Designing a minibinder against RsfS

The target is the bacterial ribosomal silencing factor RsfS.

Target sequence: MQLNKMQRLVIDALEDAKAQDIKVFDTTELTSLFDRVIIASGTSNRQTRAIARSVYDAVREQGLEVLSLEGEDTGEWVVLDLGDIVVHCMQPAIRQYYHLEAIWGEKPVKVKLLPQSQLVPPVNQGFDPMQPFNDE

Starting binder sequence: MKDFLFMYLRWLREKVKEVIRKKKKEQGIPSNAETRAIDDARVDAAYNYIRGKVKQTDDPKEMMDLFQELINLLDGVIAYALQ

Structure prediction before any mutation:
């Protein structure tokens, strides 16, 4: 599938699941590992998993492979590897804590988005970033 | 918080191994179990170097600088493997 068609498929799947703060970055001048990073947020662990699952299902429905799906068990930061496109579904607090966009953010891609998809959800002040994720 | 980053670093480690295999196949570069092990060891070395530094800091800005350094190291590993 062509890169732009895959990008649109991903964005549509994110919007169908009501993802917020969708950003798309051109990474082709930064790394050879992938061509696009797409970052989106859910307002809860459940919604963050749901937006990631929506992308997963949409890609599979086109008969395409998802190369990796990481982090779905917690729903705080889910990474989908689609080959040329990497999708990050992140809780807003984690997104703000790392500022992942700063690595990729010099080359934004202009895309059509629904108004609701452009909303920036508030950071949950009850979120505890020090709660460990077991890495054994 | 670091557990999320470590998950992402591990994913990146494995993705680079697969990218090297794919690019070698696309370019007709011969590959066998021995050469794949050498490539994997170089990827693992870059990963372990950065992971060790990440373990020593609690500053998220420094963690992202280290992640960017890892990306740069891994692009170098890919380029070297394709020579």
């Amino acid at each position: 599938m062509q890169l732009n068609k895959m990008q649109r498929l991903v964005i549509d799947a994110l919007e169908d699941a009501k993802a917020q703060d969708i950003k798309v970055f051109d990474t082709t001048e930064l790394t050879s590992l992938f061509d696009r990073v797409i970052i989106a947020s859910g307002t809860s662990n459940r919604q963050t998993r749901a937006i990631a699952r929506s992308v997963y299902d949409a890609v599979r429905e086109q008969g395409l492979e998802v190369l990796s799906l990481e982090g779905e068990d917690t729903g705080e930061w889910v990474v989908l590897d689609l080959g040329d496109i990497v999708v990050h579904c992140m809780q807003p607090a984690i997104r703000q804590y790392y500022h992942l966009e700063a690595i990729w953010g010099e080359k934004p891609v202009k895309v059509k988005l629904l108004p609701q998809s452009q909303l920036v959800p508030p950071v949950n002040q009850g979120f505890d970033p020090m709660q460990p994720f077991n890495d054994e | 918080m670091k557990d999320f980053l470590f998950m992402y670093l591990r994913w990146l480690r494995e993705k680079v191994k697969e990218v090297i295999r794919k690019k070698k196949k696309e370019q007709g570069i011969p590959s066998n179990a021995e050469t794949r092990a050498i490539d994997d060891a170089r990827v693992d070395a870059a990963y372990n170097y950065i992971r060790g530094k990440v373990k020593q800091t609690d500053d998220p800005k420094e963690m992202m600088d280290l992640f960017q350094e890892l990306i740069n190291l891994l692009d170098g590993v890919i380029a070297y493997a394709l020579q």

All structures and outcomes here are computed rather than measured, so real binding may differ.

The binder's V16, in helix 1, rests against target L33. Does the V16→A mutant retain less predicted affinity than the starting design? No, it holds more, and becomes the best design so far. Alanine only grazes L33, while binder K22 gains a salt bridge to target D84. The smaller side chain may let the helix settle differently.

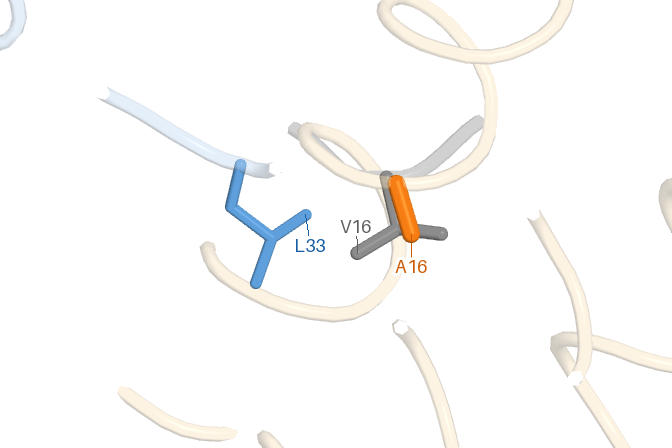
V16→A beside target L33, with the old side chain gray, the new one orange and target residues blue. In every panel, a dashed line is a polar contact in that particular model; the discussion ignores those that don't recur across predictions.

Binder Y8, in helix 1, touches target W77 and V79 and hydrogen-bonds to the W77 backbone. Does Y8→W compromise modelled binding relative to the best design so far? Yes, it does, so tyrosine stays. Tryptophan keeps both neighbors and reaches target H88, but loses the hydrogen bond. Its larger ring may fit this patch poorly.

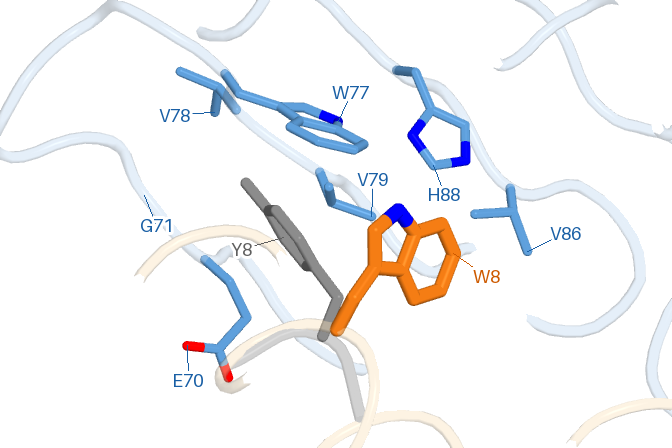
Y8→W among target W77, V79 and H88.

In helix 3, binder P60 lies against target Y97. True or false: P60→A would boost affinity. False; predicted affinity stays about level, and proline is kept. Alanine still meets Y97, suggesting that this contact does not need the proline ring.

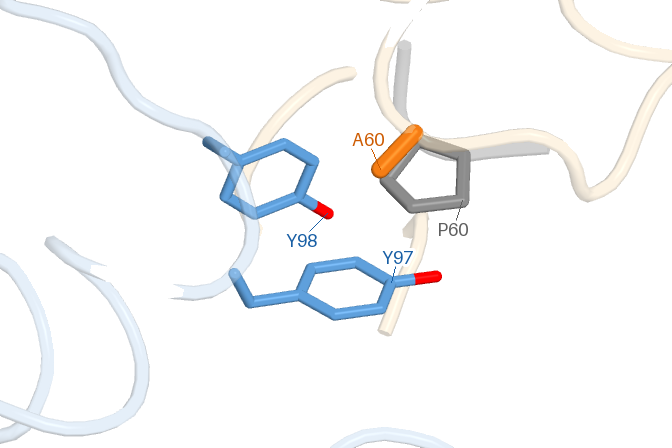
P60→A near target Y97 and Y98.

Binder D75, in helix 3, hydrogen-bonds to target loop residues T31 and S32, including the S32 backbone. Does the D75→I mutant retain less affinity than the best design so far? Yes, far less is predicted, and it is dropped. Isoleucine touches T31, but its hydrocarbon side chain cannot accept hydrogen bonds, which probably leaves the loop's polar groups without a partner.

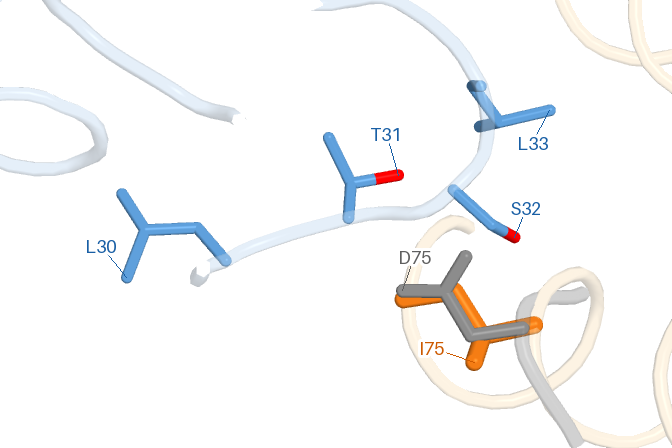
D75→I beside target T31, S32 and L33.

The binder's Y8 offers a ring to target W77 and V79 and a hydrogen bond to the W77 backbone. Does Y8→F, which removes the hydroxyl, compromise binding? No, it is predicted to roughly match the best design so far, which stays unchanged. Phenylalanine touches target W77, V79 and H88, so the hydrogen bond appears dispensable.

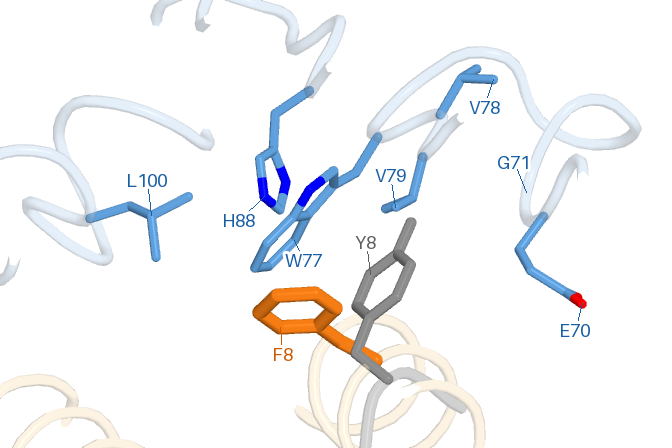
Y8→F among target W77, V79 and H88.

Binder W11, in helix 1, sits against target F34, D81 and V86 and hydrogen-bonds to S68 and D81. True or false: W11→N would raise affinity. False; computed affinity falls sharply, and tryptophan stays. Asparagine keeps only the bond to target S68. The likely cost is the broad nonpolar surface that the indole ring covered.

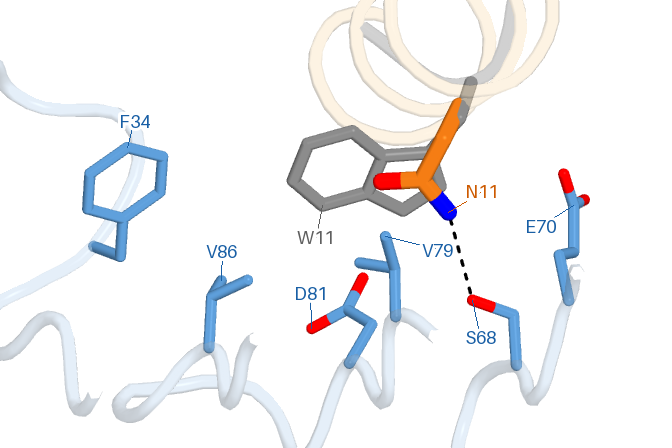
W11→N with target F34, S68, D81 and V86.

In helix 3, binder I71 contacts target L33 and W104. Does the I71→W mutant retain less affinity than the best design so far? Yes, it is expected to hold much less, and is set aside. Tryptophan keeps W104 but trades L33 for target I103. Its bulk may prevent the helix from seating closely.

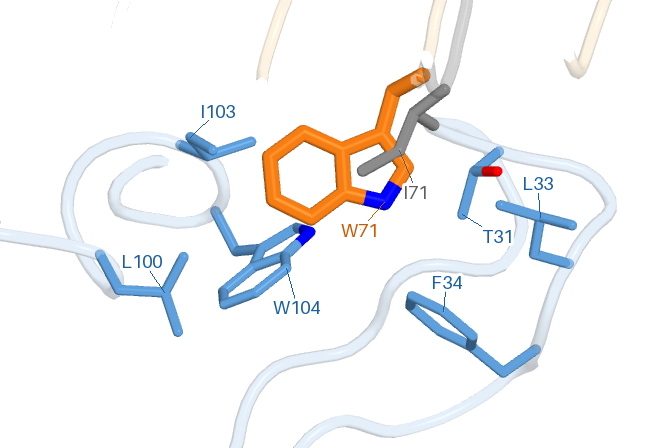
I71→W near target L33, I103 and W104.

Binder F4, early in helix 1, leans on target T74 and E76. Does F4→L compromise binding? No, it is a predicted improvement, carried forward alongside V16→A. Leucine touches target E76, W77 and I94, while binder L5 meets target Y98 and binder Y8 meets target H88. A smaller, flexible side chain may nestle better against these largely hydrophobic neighbors.

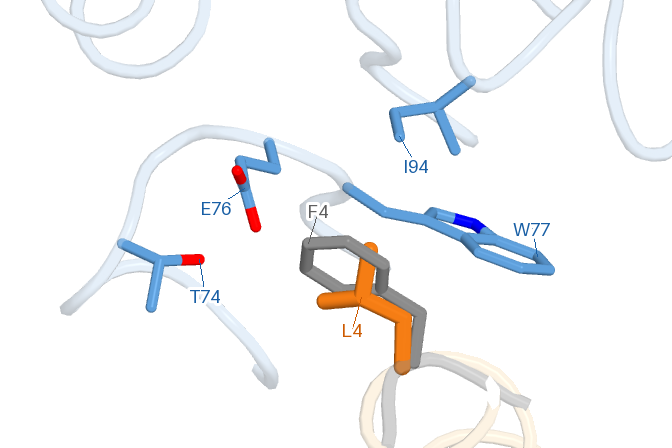
F4→L with target T74, E76, W77 and I94, the old binder laid onto the new pose.

Binder F67, in helix 3, presses against target L100 and I103. True or false: F67→V would boost affinity. True, modelled affinity goes up, making this mutant the best design so far. Valine keeps only I103, but binder M7 gains target W77 and V79, and binder I71 regains target L33. Removing the ring plausibly lets other positions fit more snugly.

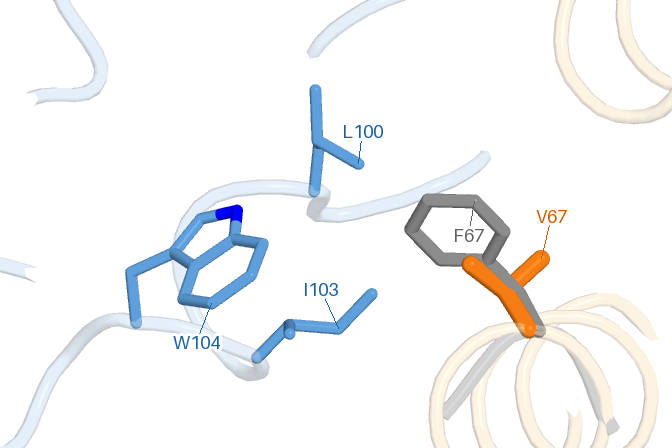
F67→V beside target L100, I103 and W104.

Binder D75 still hydrogen-bonds to target T31 and S32. Does the D75→L mutant retain less affinity than the best design so far? Yes, predicted affinity drops, so aspartate remains. Leucine lies against both residues but bonds to neither. As with isoleucine, nonpolar contact seems a poor replacement for hydrogen bonding here.

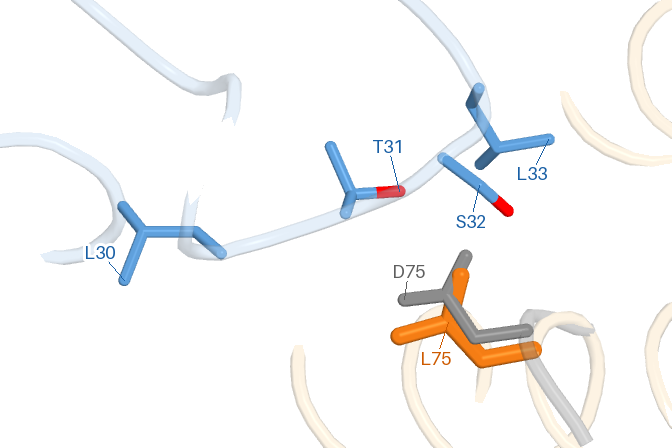
D75→L beside target T31, S32 and L33.

Binder Y8 now rests on target W77 and H88. Does Y8→L compromise binding? No, computed binding is about the same, and tyrosine is retained. Leucine touches only W77, while binder W11 gains a hydrogen bond to target D81. Taken with phenylalanine and tryptophan, this suggests that avoiding excess bulk matters more here than having a ring.

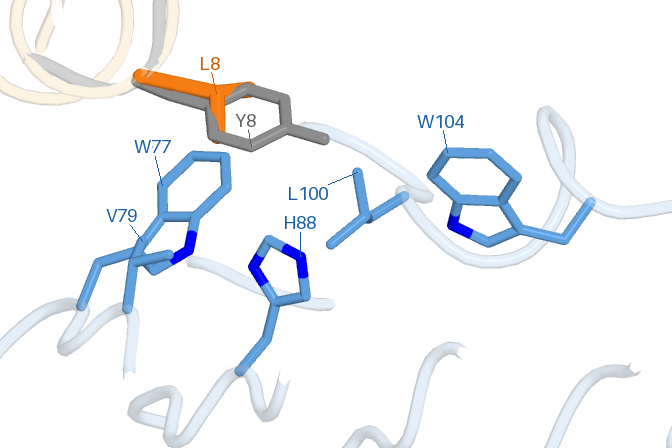
Y8→L among target W77, V79 and H88.

In helix 3, binder Q68 only brushes target I103. True or false: Q68→M would increase affinity. False; expected affinity stays about level, and glutamine stays. Methionine makes fuller contact with I103, which binder M64 now reaches too. The contacts do not explain why this brings no gain.

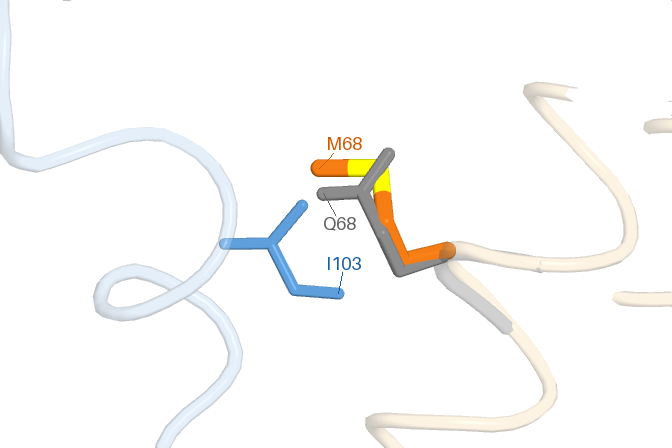
Q68→M next to target I103.

Binder M1, in the loop that opens the chain, touches target I94, Y97 and Y98, and its backbone hydrogen-bonds to Y98. Does the M1→S mutant retain less affinity? No, it is predicted to hold about as much as the best design so far, which keeps methionine. Serine scarcely reaches Y98, so methionine's contacts probably contribute little.

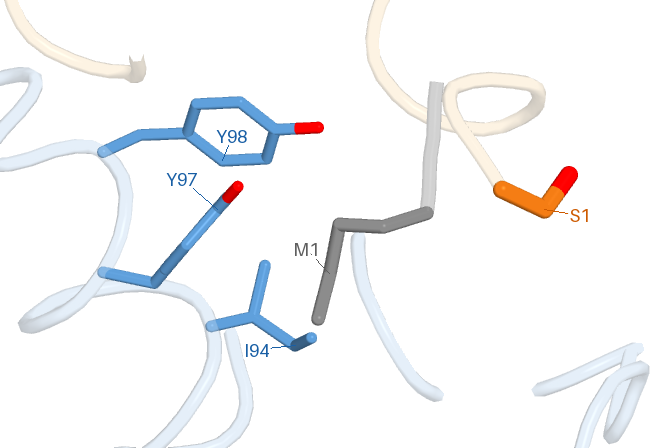
M1→S near target I94, Y97 and Y98.

Does M1→Q, placing a longer polar side chain where binder M1 meets target I94, Y97 and Y98, compromise binding? No, modelled binding is much the same, and the substitution is not adopted. Glutamine keeps the Y97 contact and the backbone hydrogen bond to Y98. Since serine does as well without either, this position looks permissive.

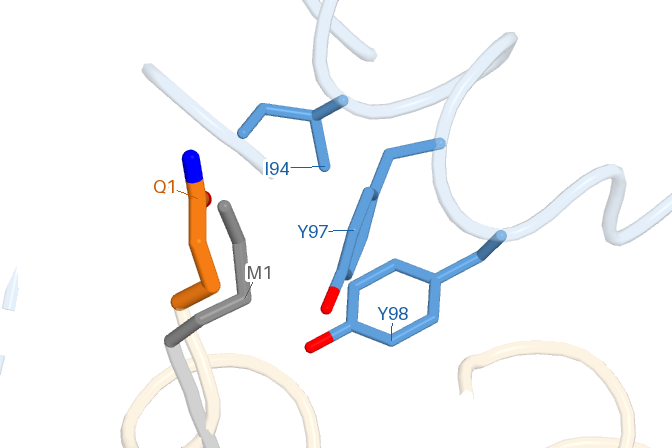
M1→Q near target I94, Y97 and Y98.

Binder I71 spans target L33 and W104. True or false: I71→L would boost affinity. False; predicted affinity hardly moves, so isoleucine stays. Leucine touches only W104, and binder K22 loses its salt bridge to target D84. Both leucine and tryptophan give up L33, so size is the likelier explanation for tryptophan's penalty.

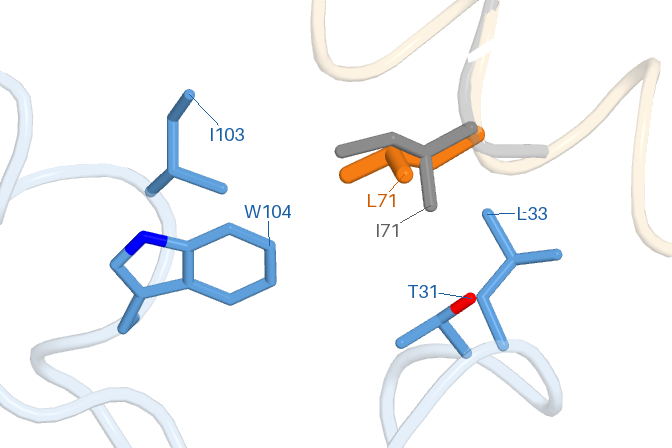
I71→L with target L33, I103 and W104.

Binder L5, in helix 1, sits against target Y98. Does the L5→I mutant retain less affinity than the best design so far? No, computed affinity is about equal, and leucine is kept. Isoleucine holds Y98 and adds target W77, while binder P60 also reaches Y98. The two similarly sized side chains seem interchangeable here.

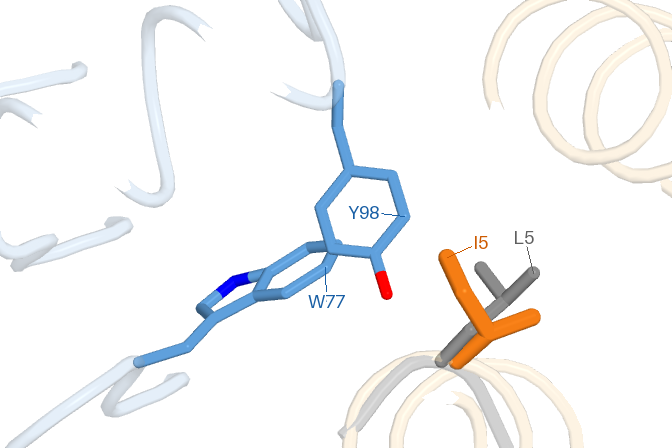
L5→I beside target W77 and Y98.

Binder L4 contacts target E76, W77 and I94. Does L4→V compromise binding? No, it is expected to roughly match the best design so far, which keeps leucine. Valine retains E76 and W77 but not I94, suggesting that leucine's advantage over phenylalanine does not depend on reaching I94.

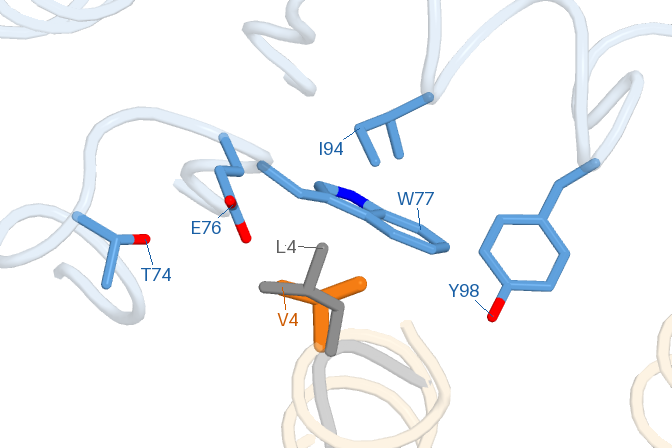
L4→V among target E76, W77 and I94.

The best design overall carries V16→A, F4→L and F67→V. It is predicted to bind far better than the start, and its interface is modelled with confidence.

Final binder sequence: MKDLLFMYLRWLREKAKEVIRKKKKEQGIPSNAETRAIDDARVDAAYNYIRGKVKQTDDPKEMMDLVQELINLLDGVIAYALQ

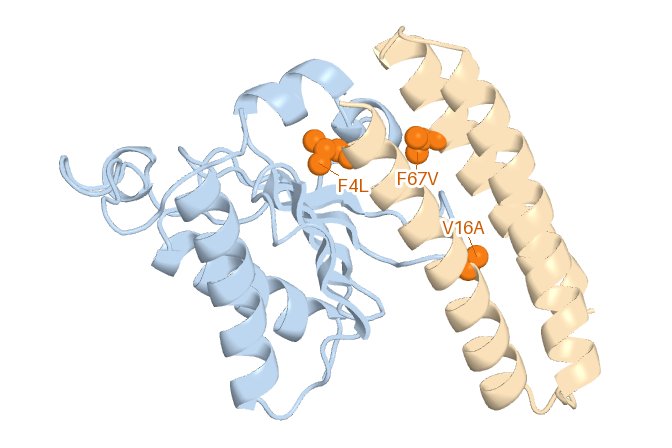
The final complex, with the target pale blue, the binder pale orange and side chains that differ from the start as orange spheres.

What does RsfS want from a binder? The predictions favor a largely hydrophobic face on helices 1 and 3, anchored by binder W11 and D75. Position 11 suits a large aromatic side chain covering target F34, V79, D81 and V86. Position 75 suits a hydrogen-bond acceptor for target T31 and S32. Binder K15 and K22 form salt bridges to target D81 and D84, though neither lysine is tested by substitution.

Around the anchors, the predictions favor modest nonpolar side chains on the binder: leucine or valine at 4 against target W77, alanine at 16 beside target L33, valine at 67 against target I103, and isoleucine or leucine at 71 against target W104. Binder position 8 accepts tyrosine, phenylalanine or leucine, and positions 1, 5, 60 and 68 tolerate the substitutions tried.

The predictions argue against swapping binder W11 for a small polar residue, making D75 hydrophobic, or placing tryptophan at 8 or 71. Extra contact alone does not ensure better predicted binding, and every substitution carried forward makes a side chain smaller.